The surface the binder covers runs across several strands of its target and onto neighboring loops and short helical stretches, mixing exposed nonpolar side chains with charged ones. The target is MoaD, a molybdopterin biosynthesis protein from the Azotobacter group, and the binder is a 67-residue helical minibinder.

Target sequence: MPTLFVPAPFRKSVEDLSRLEVGAGSVSALLREVDTRYPGFNAQLHGPDGSVKKYIRIFVNGKDIKALDGMETALDTRDEVFIVSAMAGG

Starting binder: SPSERLDREIDSQAKIIIHAGIAARENIDMIVNGGDEEAIDLFAGNIKDAGEEVDFLIRLLKEKLAQ

Predicted complex (target, then binder):
Amino acid sequence: MPTLFVPAPFRKSVEDLSRLEVGAGSVSALLREVDTRYPGFNAQLHGPDGSVKKYIRIFVNGKDIKALDGMETALDTRDEVFIVSAMAGG
Amino acid sequence: SPSERLDREIDSQAKIIIHAGIAARENIDMIVNGGDEEAIDLFAGNIKDAGEEVDFLIRLLKEKLAQ
């Protein structure tokens, strides 16, 4: 299963875990599955217009998804997904 | 095991810090190549958040050495 790595500001939403194994075929599907397990997780990533906040970056295997297929970037079982926040909120 | 969990947490923190650095590098490139004024604030935020992740990693490493 793909692995999601969670930075400190978001860990309270996911039982203080720094990583989660999440069965999903795309970044968008992965984030939906995490929000299903931990309601409210995705709300932290999105602004009022439903788009991802400008200070949130999502990486797959060290590459920003903006340089890939965005939220529809395909995931394989060994892929590592990282959320990065530029917001000093913690 | 507790030792295996600690090793996994250390690995996670190291990877998270590396990715914060990659994002900060992108902010630098946006300034240098694109003149993006807002990228200064994004860079500063990435560095501050990365500092908090480093502090947590230091605590985990001290725990590892205490074993």
């Amino acid at each position: 299963m793909p692995t999601l790595f969670v930075p400190a500001p978001f860990r309270k939403s996911v039982e203080d875990l720094s990583r989660l194994e999440v069965g999903a075929g795309s970044v968008s599907a992965l984030l939906r599955e995490v929000d299903t397990r931990y309601p409210g997780f995705n709300a932290q990533l999105h602004g009022p217009d439903g788009s991802v906040k400008k200070y949130i970056r999502i990486f797959v295997n060290g590459k920003d998804i903006k340089a890939l297929d965005g939220m529809e970037t395909a995931l394989d079982t060994r892929d590592e997904v990282f959320i990065v926040s530029a917001m000093a909120g913690g | 095991s507790p030792s295996e969990r600690l090793d996994r947490e250390i690995d996670s923190q190291a990877k998270i810090i590396i990715h914060a650095g990659i994002a900060a590098r992108e902010n630098i490139d946006m300034i240098v190549n694109g003149g993006d004024e807002e990228a200064i604030d994004l860079f500063a935020g990435n560095i501050k958040d990365a500092g908090e992740e480093v502090d947590f990693l230091i605590r985990l490493l001290k725990e590892k050495l205490a074993q």

All structures and effects here come from computer prediction, and none has been confirmed by experiment. Each round makes one or two mutations in the reference, meaning the best binder so far, and compares the variant with it.

Round 1, K15M with N46V vs. the starting reference: the predicted advantage in binding goes to the reference. On binder helix 1, K15 lies against target F5 and F82 and forms a salt bridge with E80, though it sits near the positive R19. Methionine keeps only the F82 contact. On helix 2, V46 adds target S85 to the A86 contact that asparagine makes. Losing the lysine's interactions may be the cost, but the two mutations are not separated.

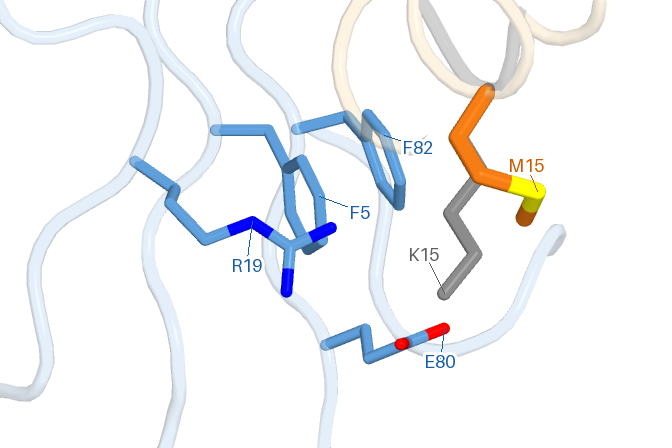
K15M beside target F5, R19, E80 and F82, with the old side chain in gray, the new one in orange and target residues in blue. The close-ups each come from a single predicted structure, whose polar contacts are dashed; the description keeps to bonds found in a majority of the models.

In round 2, E26Q and M30E, taken together, appear to favor binding in the model. Binder E26, on helix 1, pairs with target R57 but lies close to the negative D64. Glutamine hydrogen-bonds to both and rests against them and F59. One turn along, M30 has no stable contact, whereas E30 forms a salt bridge with R57. The pair plausibly removes a repulsion while keeping a charged partner for the arginine. This variant becomes the reference.

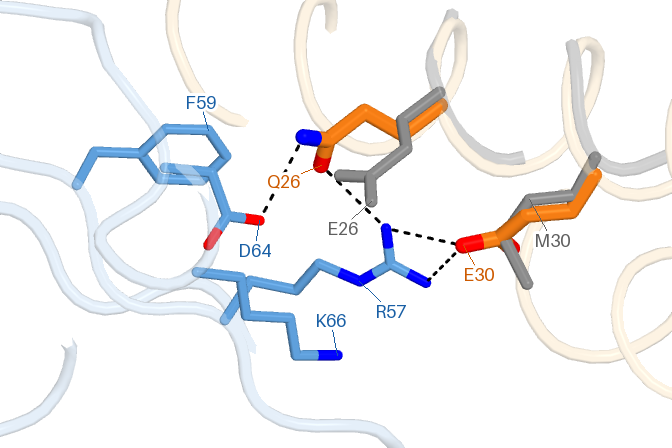
E26Q and M30E with target R57, F59, D64 and K66.

In round 3, H19R with E53I seems to diminish predicted affinity sharply. Arginine at binder position 19 contacts target F59 and F82, as histidine does. On helix 2, E53 has a salt bridge to target R11 and a hydrogen bond to the backbone of A8, and isoleucine can make neither. Binder Q13 also loses its hydrogen bond to R11. Stripping R11 of its partners is a likely cause, although the new arginine may contribute. The reference stays.

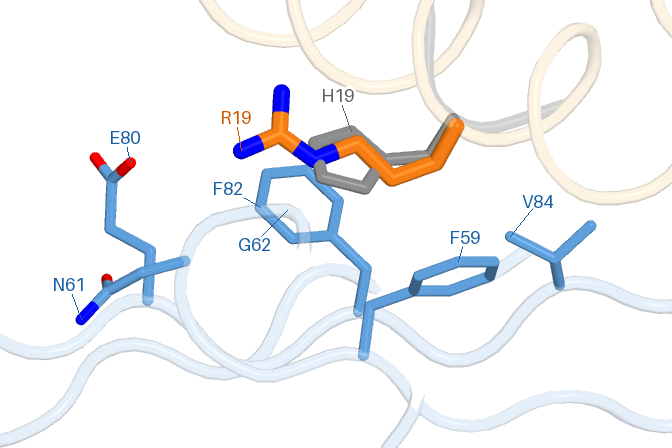
H19R among target F59, G62, E80, F82 and V84.

After D11L and K15Q in round 4, the binder is expected to bind more loosely. Leucine gives up the salt bridge between binder D11 and target R19 and finds no lasting contact in return. Glutamine at 15 retains target F82 but loses F5 and E80. Both mutations remove a charge pair from helix 1, so either could be responsible, and neither is kept.

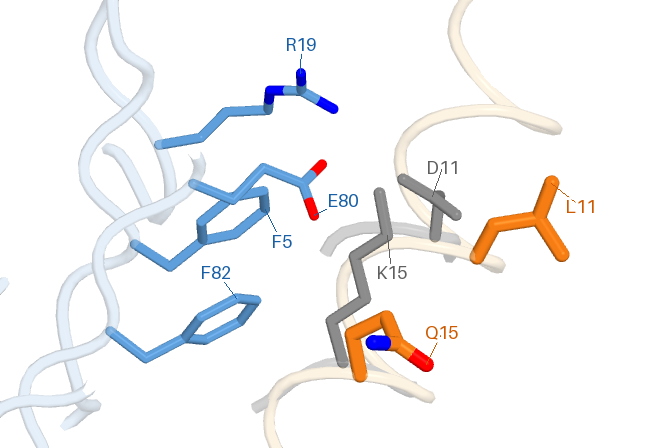
K15Q and D11L near target F5, R19, E80 and F82.

In round 5, the predicted affinity of the I16E and Q26V variant comes out far behind the reference. Binder I16 normally sits against target F5 and P7, while Q26 hydrogen-bonds to R57 and D64. The variant cannot be placed on the target with confidence, so its contacts are unknown. Chemistry suggests two problems: glutamate brings a charge to a nonpolar patch, and valine has no side-chain hydrogen bonds to offer. Both are discarded.

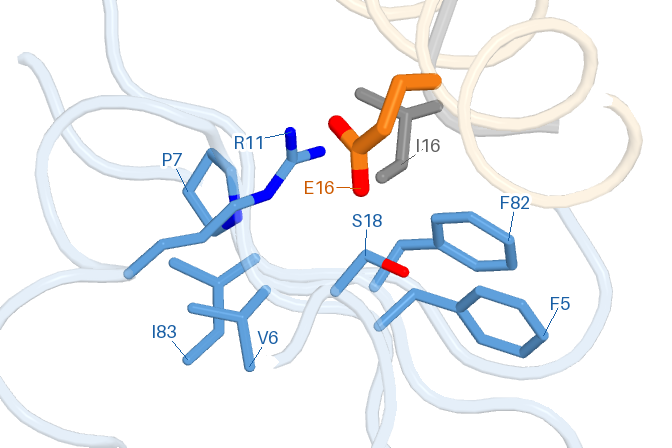
The I16E site with target F5, P7, R11 and F82.

Computed for H19S in round 6: weaker binding to the target. The binder's histidine spans target F59 and F82, while serine reaches only F82. Binder Q26 also stops packing against target R57. This mutation is made alone, so the loss belongs to it, probably because serine is too small to cover both aromatic rings. H19 stays.

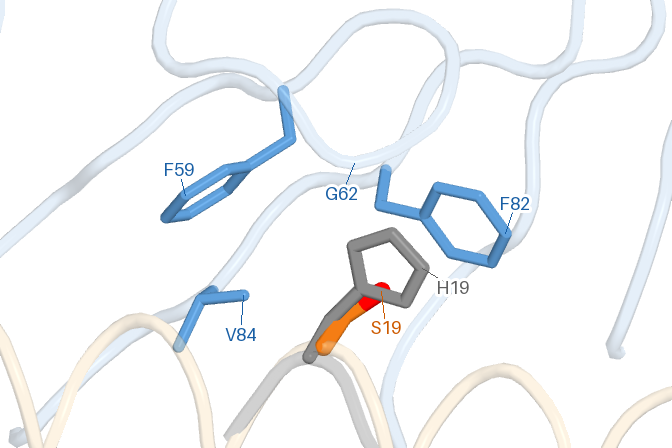
H19S with target F59, G62, F82 and V84.

Round 7, G45W vs. the reference: the modelled binding advantage lies with the reference. Glycine on binder helix 2 only grazes target A86, whereas tryptophan lies against A86 and M87, near the target's C terminus. No contact is lost, so the contacts do not explain the result. Added bulk and a larger touching surface are no guarantee of improvement, and the glycine remains.

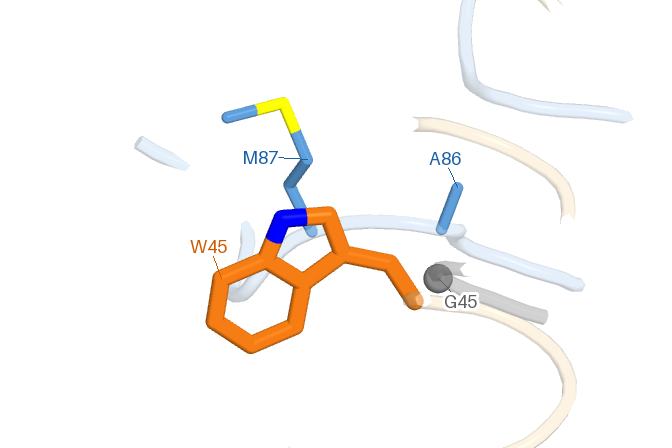
G45W beside target A86 and M87.

In round 8, E38V and L42M, taken as a pair, appear to disfavor binding in the prediction. Binder E38, on helix 2, rests against target K54 and forms a salt bridge with it; the short, uncharged valine hardly reaches it. Methionine at 42 meets target Y55 and A86 just as leucine does. The missing charge pair is the likelier explanation, though binder Q26 also loses its packing on target R57. The reference is unchanged.

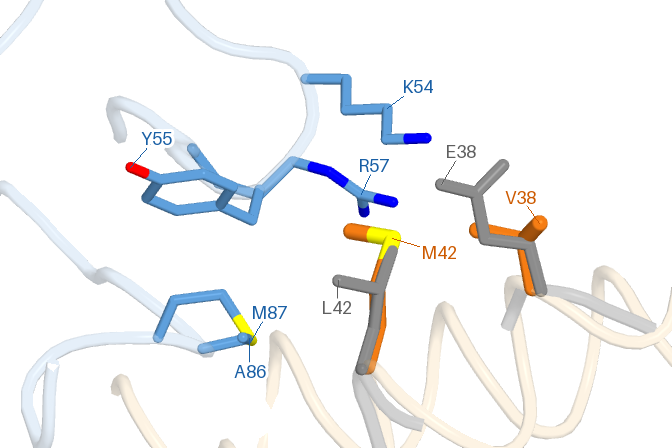
L42M and E38V with target K54, Y55, R57, A86 and M87.

In round 9, K15M with N46Q seems to lower predicted affinity. Methionine again holds target F82 but lets go of F5 and E80. The longer glutamine at binder position 46 reaches target V84 as well as A86. Elsewhere, binder N27 gains a hydrogen bond to target R57, and Q26 loses its bond to D64. K15M has now fallen short with two different partners, which casts suspicion on it without isolating it. Neither mutation is retained.

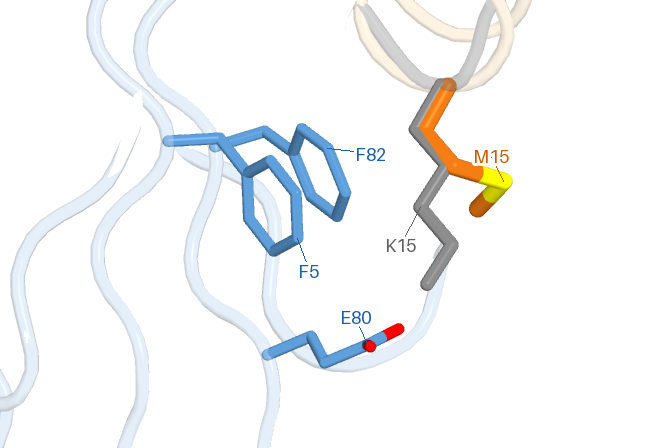
K15M with target F5, E80 and F82.

After Q13H and K15E in round 10, the binder is predicted to bind about as before. Histidine loses the hydrogen bond from binder Q13 to target R11 and only brushes R11 and S18. Glutamate at 15 keeps just the F82 contact. New contacts, binder I16 on target F82 and a hydrogen bond from binder N46 to the A86 backbone, may compensate, as may removing a positive charge near target R19. The salt bridge to E80 therefore looks dispensable in some settings. A tie leaves the reference in place.

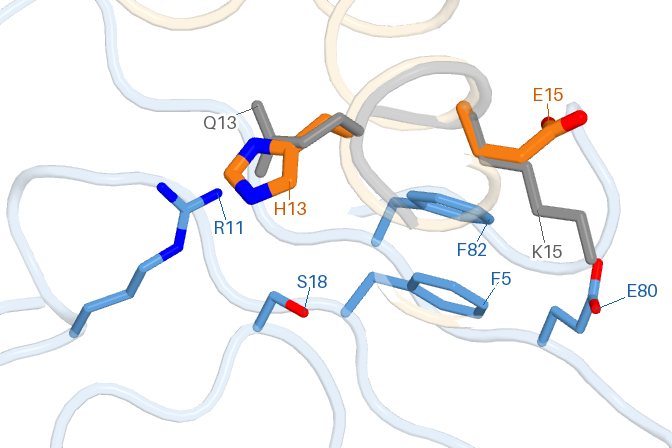
K15E and Q13H near target F5, R11, S18, E80 and F82.

In round 11, the computed affinity of the Q13D and I16V variant comes out behind the reference. Aspartate at binder position 13 turns the hydrogen bond with target R11 into a salt bridge. Valine, one carbon smaller than isoleucine, keeps target P7 but loses F5. Thinner nonpolar packing may outweigh the new charge pair, although the aspartate itself could be unhelpful. Both are dropped.

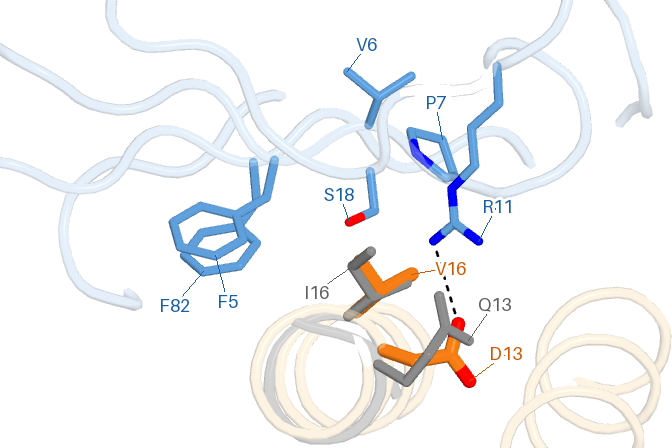
I16V and Q13D with target F5, P7, R11, S18 and F82.

Computed for K15S alone in round 12: weaker binding to the target. Serine touches target F82 but not F5 or E80, and neighboring binder I16 trades target P7 for F82. Lysine offers both a long hydrocarbon stem and a charged tip, and serine has neither. Given the tie in round 10, the loss probably involves length and local packing rather than charge alone. K15 stays.

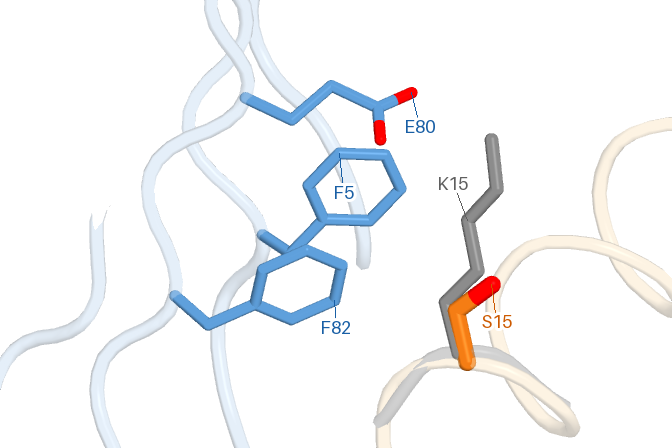
K15S with target F5, E80 and F82.

Round 13, D11Q with F56Y vs. the reference: predicted binding is about tied. Glutamine loses the salt bridge from binder D11 to target R19, and tyrosine on helix 2 skims target R11 as lightly as phenylalanine does. This suggests that the D11 salt bridge adds little, and points toward position 15 as the source of the loss in round 4. The reference carries on unchanged.

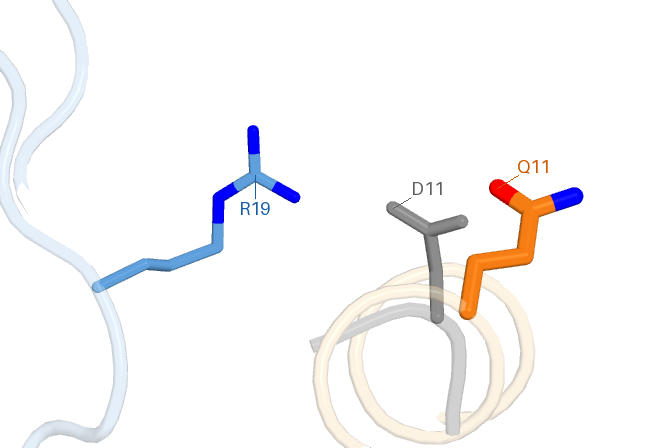
D11Q beside target R19.

In round 14, E53D on its own appears to favor binding in the model. Aspartate preserves the salt bridge to target R11 and the hydrogen bond to the A8 backbone, and it also settles against P7 and A8. Shortening the binder side chain by one carbon seems to give a snugger fit with the same polar partners. Along helix 1, binder I16 gains target F82 and N27 gains a hydrogen bond to R57, while binder R8 comes near the like-charged target R19. The variant becomes the reference.

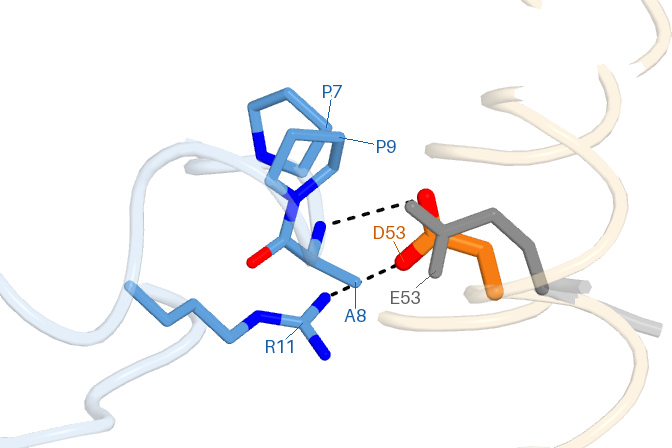
E53D with target P7, A8, P9 and R11.

In round 15, R8Q with N27Y seems to enhance predicted affinity greatly. Glutamine at binder position 8 still lies against target R19, but without setting two positive charges together. Tyrosine at 27 hydrogen-bonds to target R57, as asparagine does, and adds packing against R57 and A86. Relief of repulsion and the broad aromatic ring are both plausible contributors, and their shares are unknown. Both are carried into the new reference.

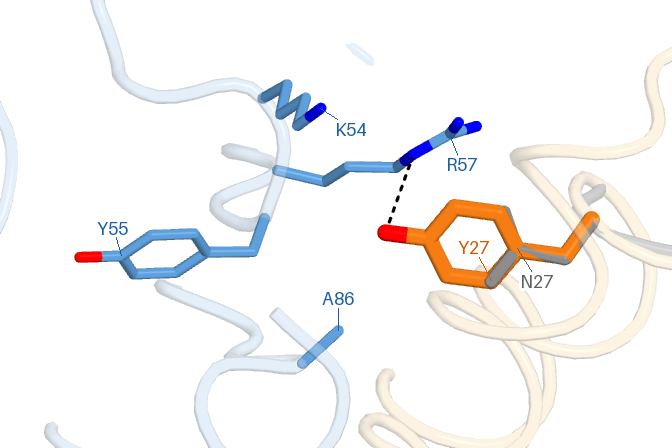
N27Y with target K54, Y55, R57 and A86.

After E30P and F56L in round 16, the binder is expected to bind more loosely. Proline removes the salt bridge from binder E30 to target R57 and may distort helix 1, since it lacks a backbone NH. Binder Y27 also slips off target A86. Leucine at 56 is as marginal a contact for target R11 as phenylalanine, making proline the more probable cause. The reference stands.

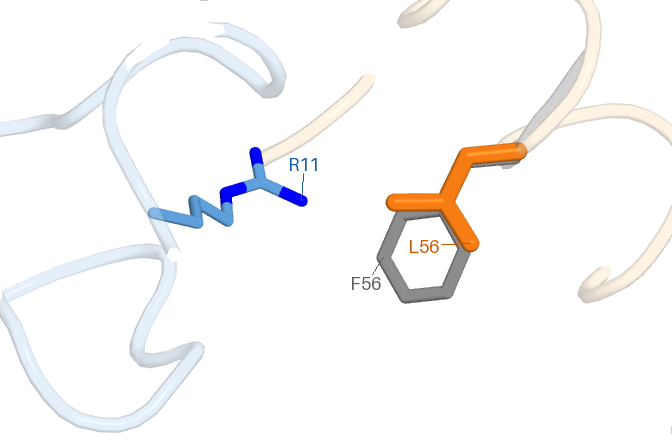
F56L beside target R11.

The best design overall is the round 15 variant, carrying R8Q, E26Q, N27Y, M30E and E53D. It has a confidently modelled interface and is predicted to bind far better than the starting binder.

Final binder: SPSERLDQEIDSQAKIIIHAGIAARQYIDEIVNGGDEEAIDLFAGNIKDAGEDVDFLIRLLKEKLAQ

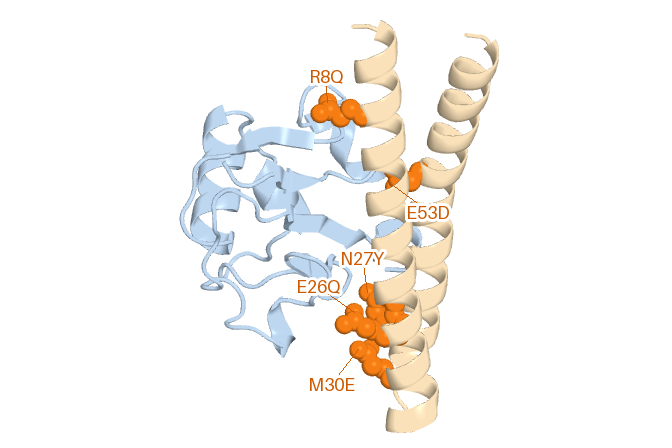
The whole final complex, with the target in pale blue, the binder in pale orange and side chains that differ from the start as orange spheres.

The predictions favor a binder that covers the target's nonpolar F5, P7, F59 and F82 with side chains of sufficient reach: lysine at 15, isoleucine at 16 and histidine at 19, supported by I22 and A23. Around target R57, they favor a neutral amide at 26 that also suits D64, a hydrogen-bonding aromatic at 27 and an acid at 30. On binder helix 2, they favor a short acid at 53 for target R11 and the A8 backbone, and probably an acid at 38 for K54. Binder D49 makes extensive contact with target S85 through A88, but its importance is untested. A neutral residue looks suitable at binder position 8, while 11 and 56 appear to tolerate mild substitutions.

The models argue against shrinking the binder side chains at 15, 16 or 19, and against tryptophan at 45. With less certainty, because these changes come in pairs, they also disfavor a charge at 16, proline at 30, nonpolar replacements at 26, 38 or 53, and like charges at 8 and 26 facing target R19 and D64.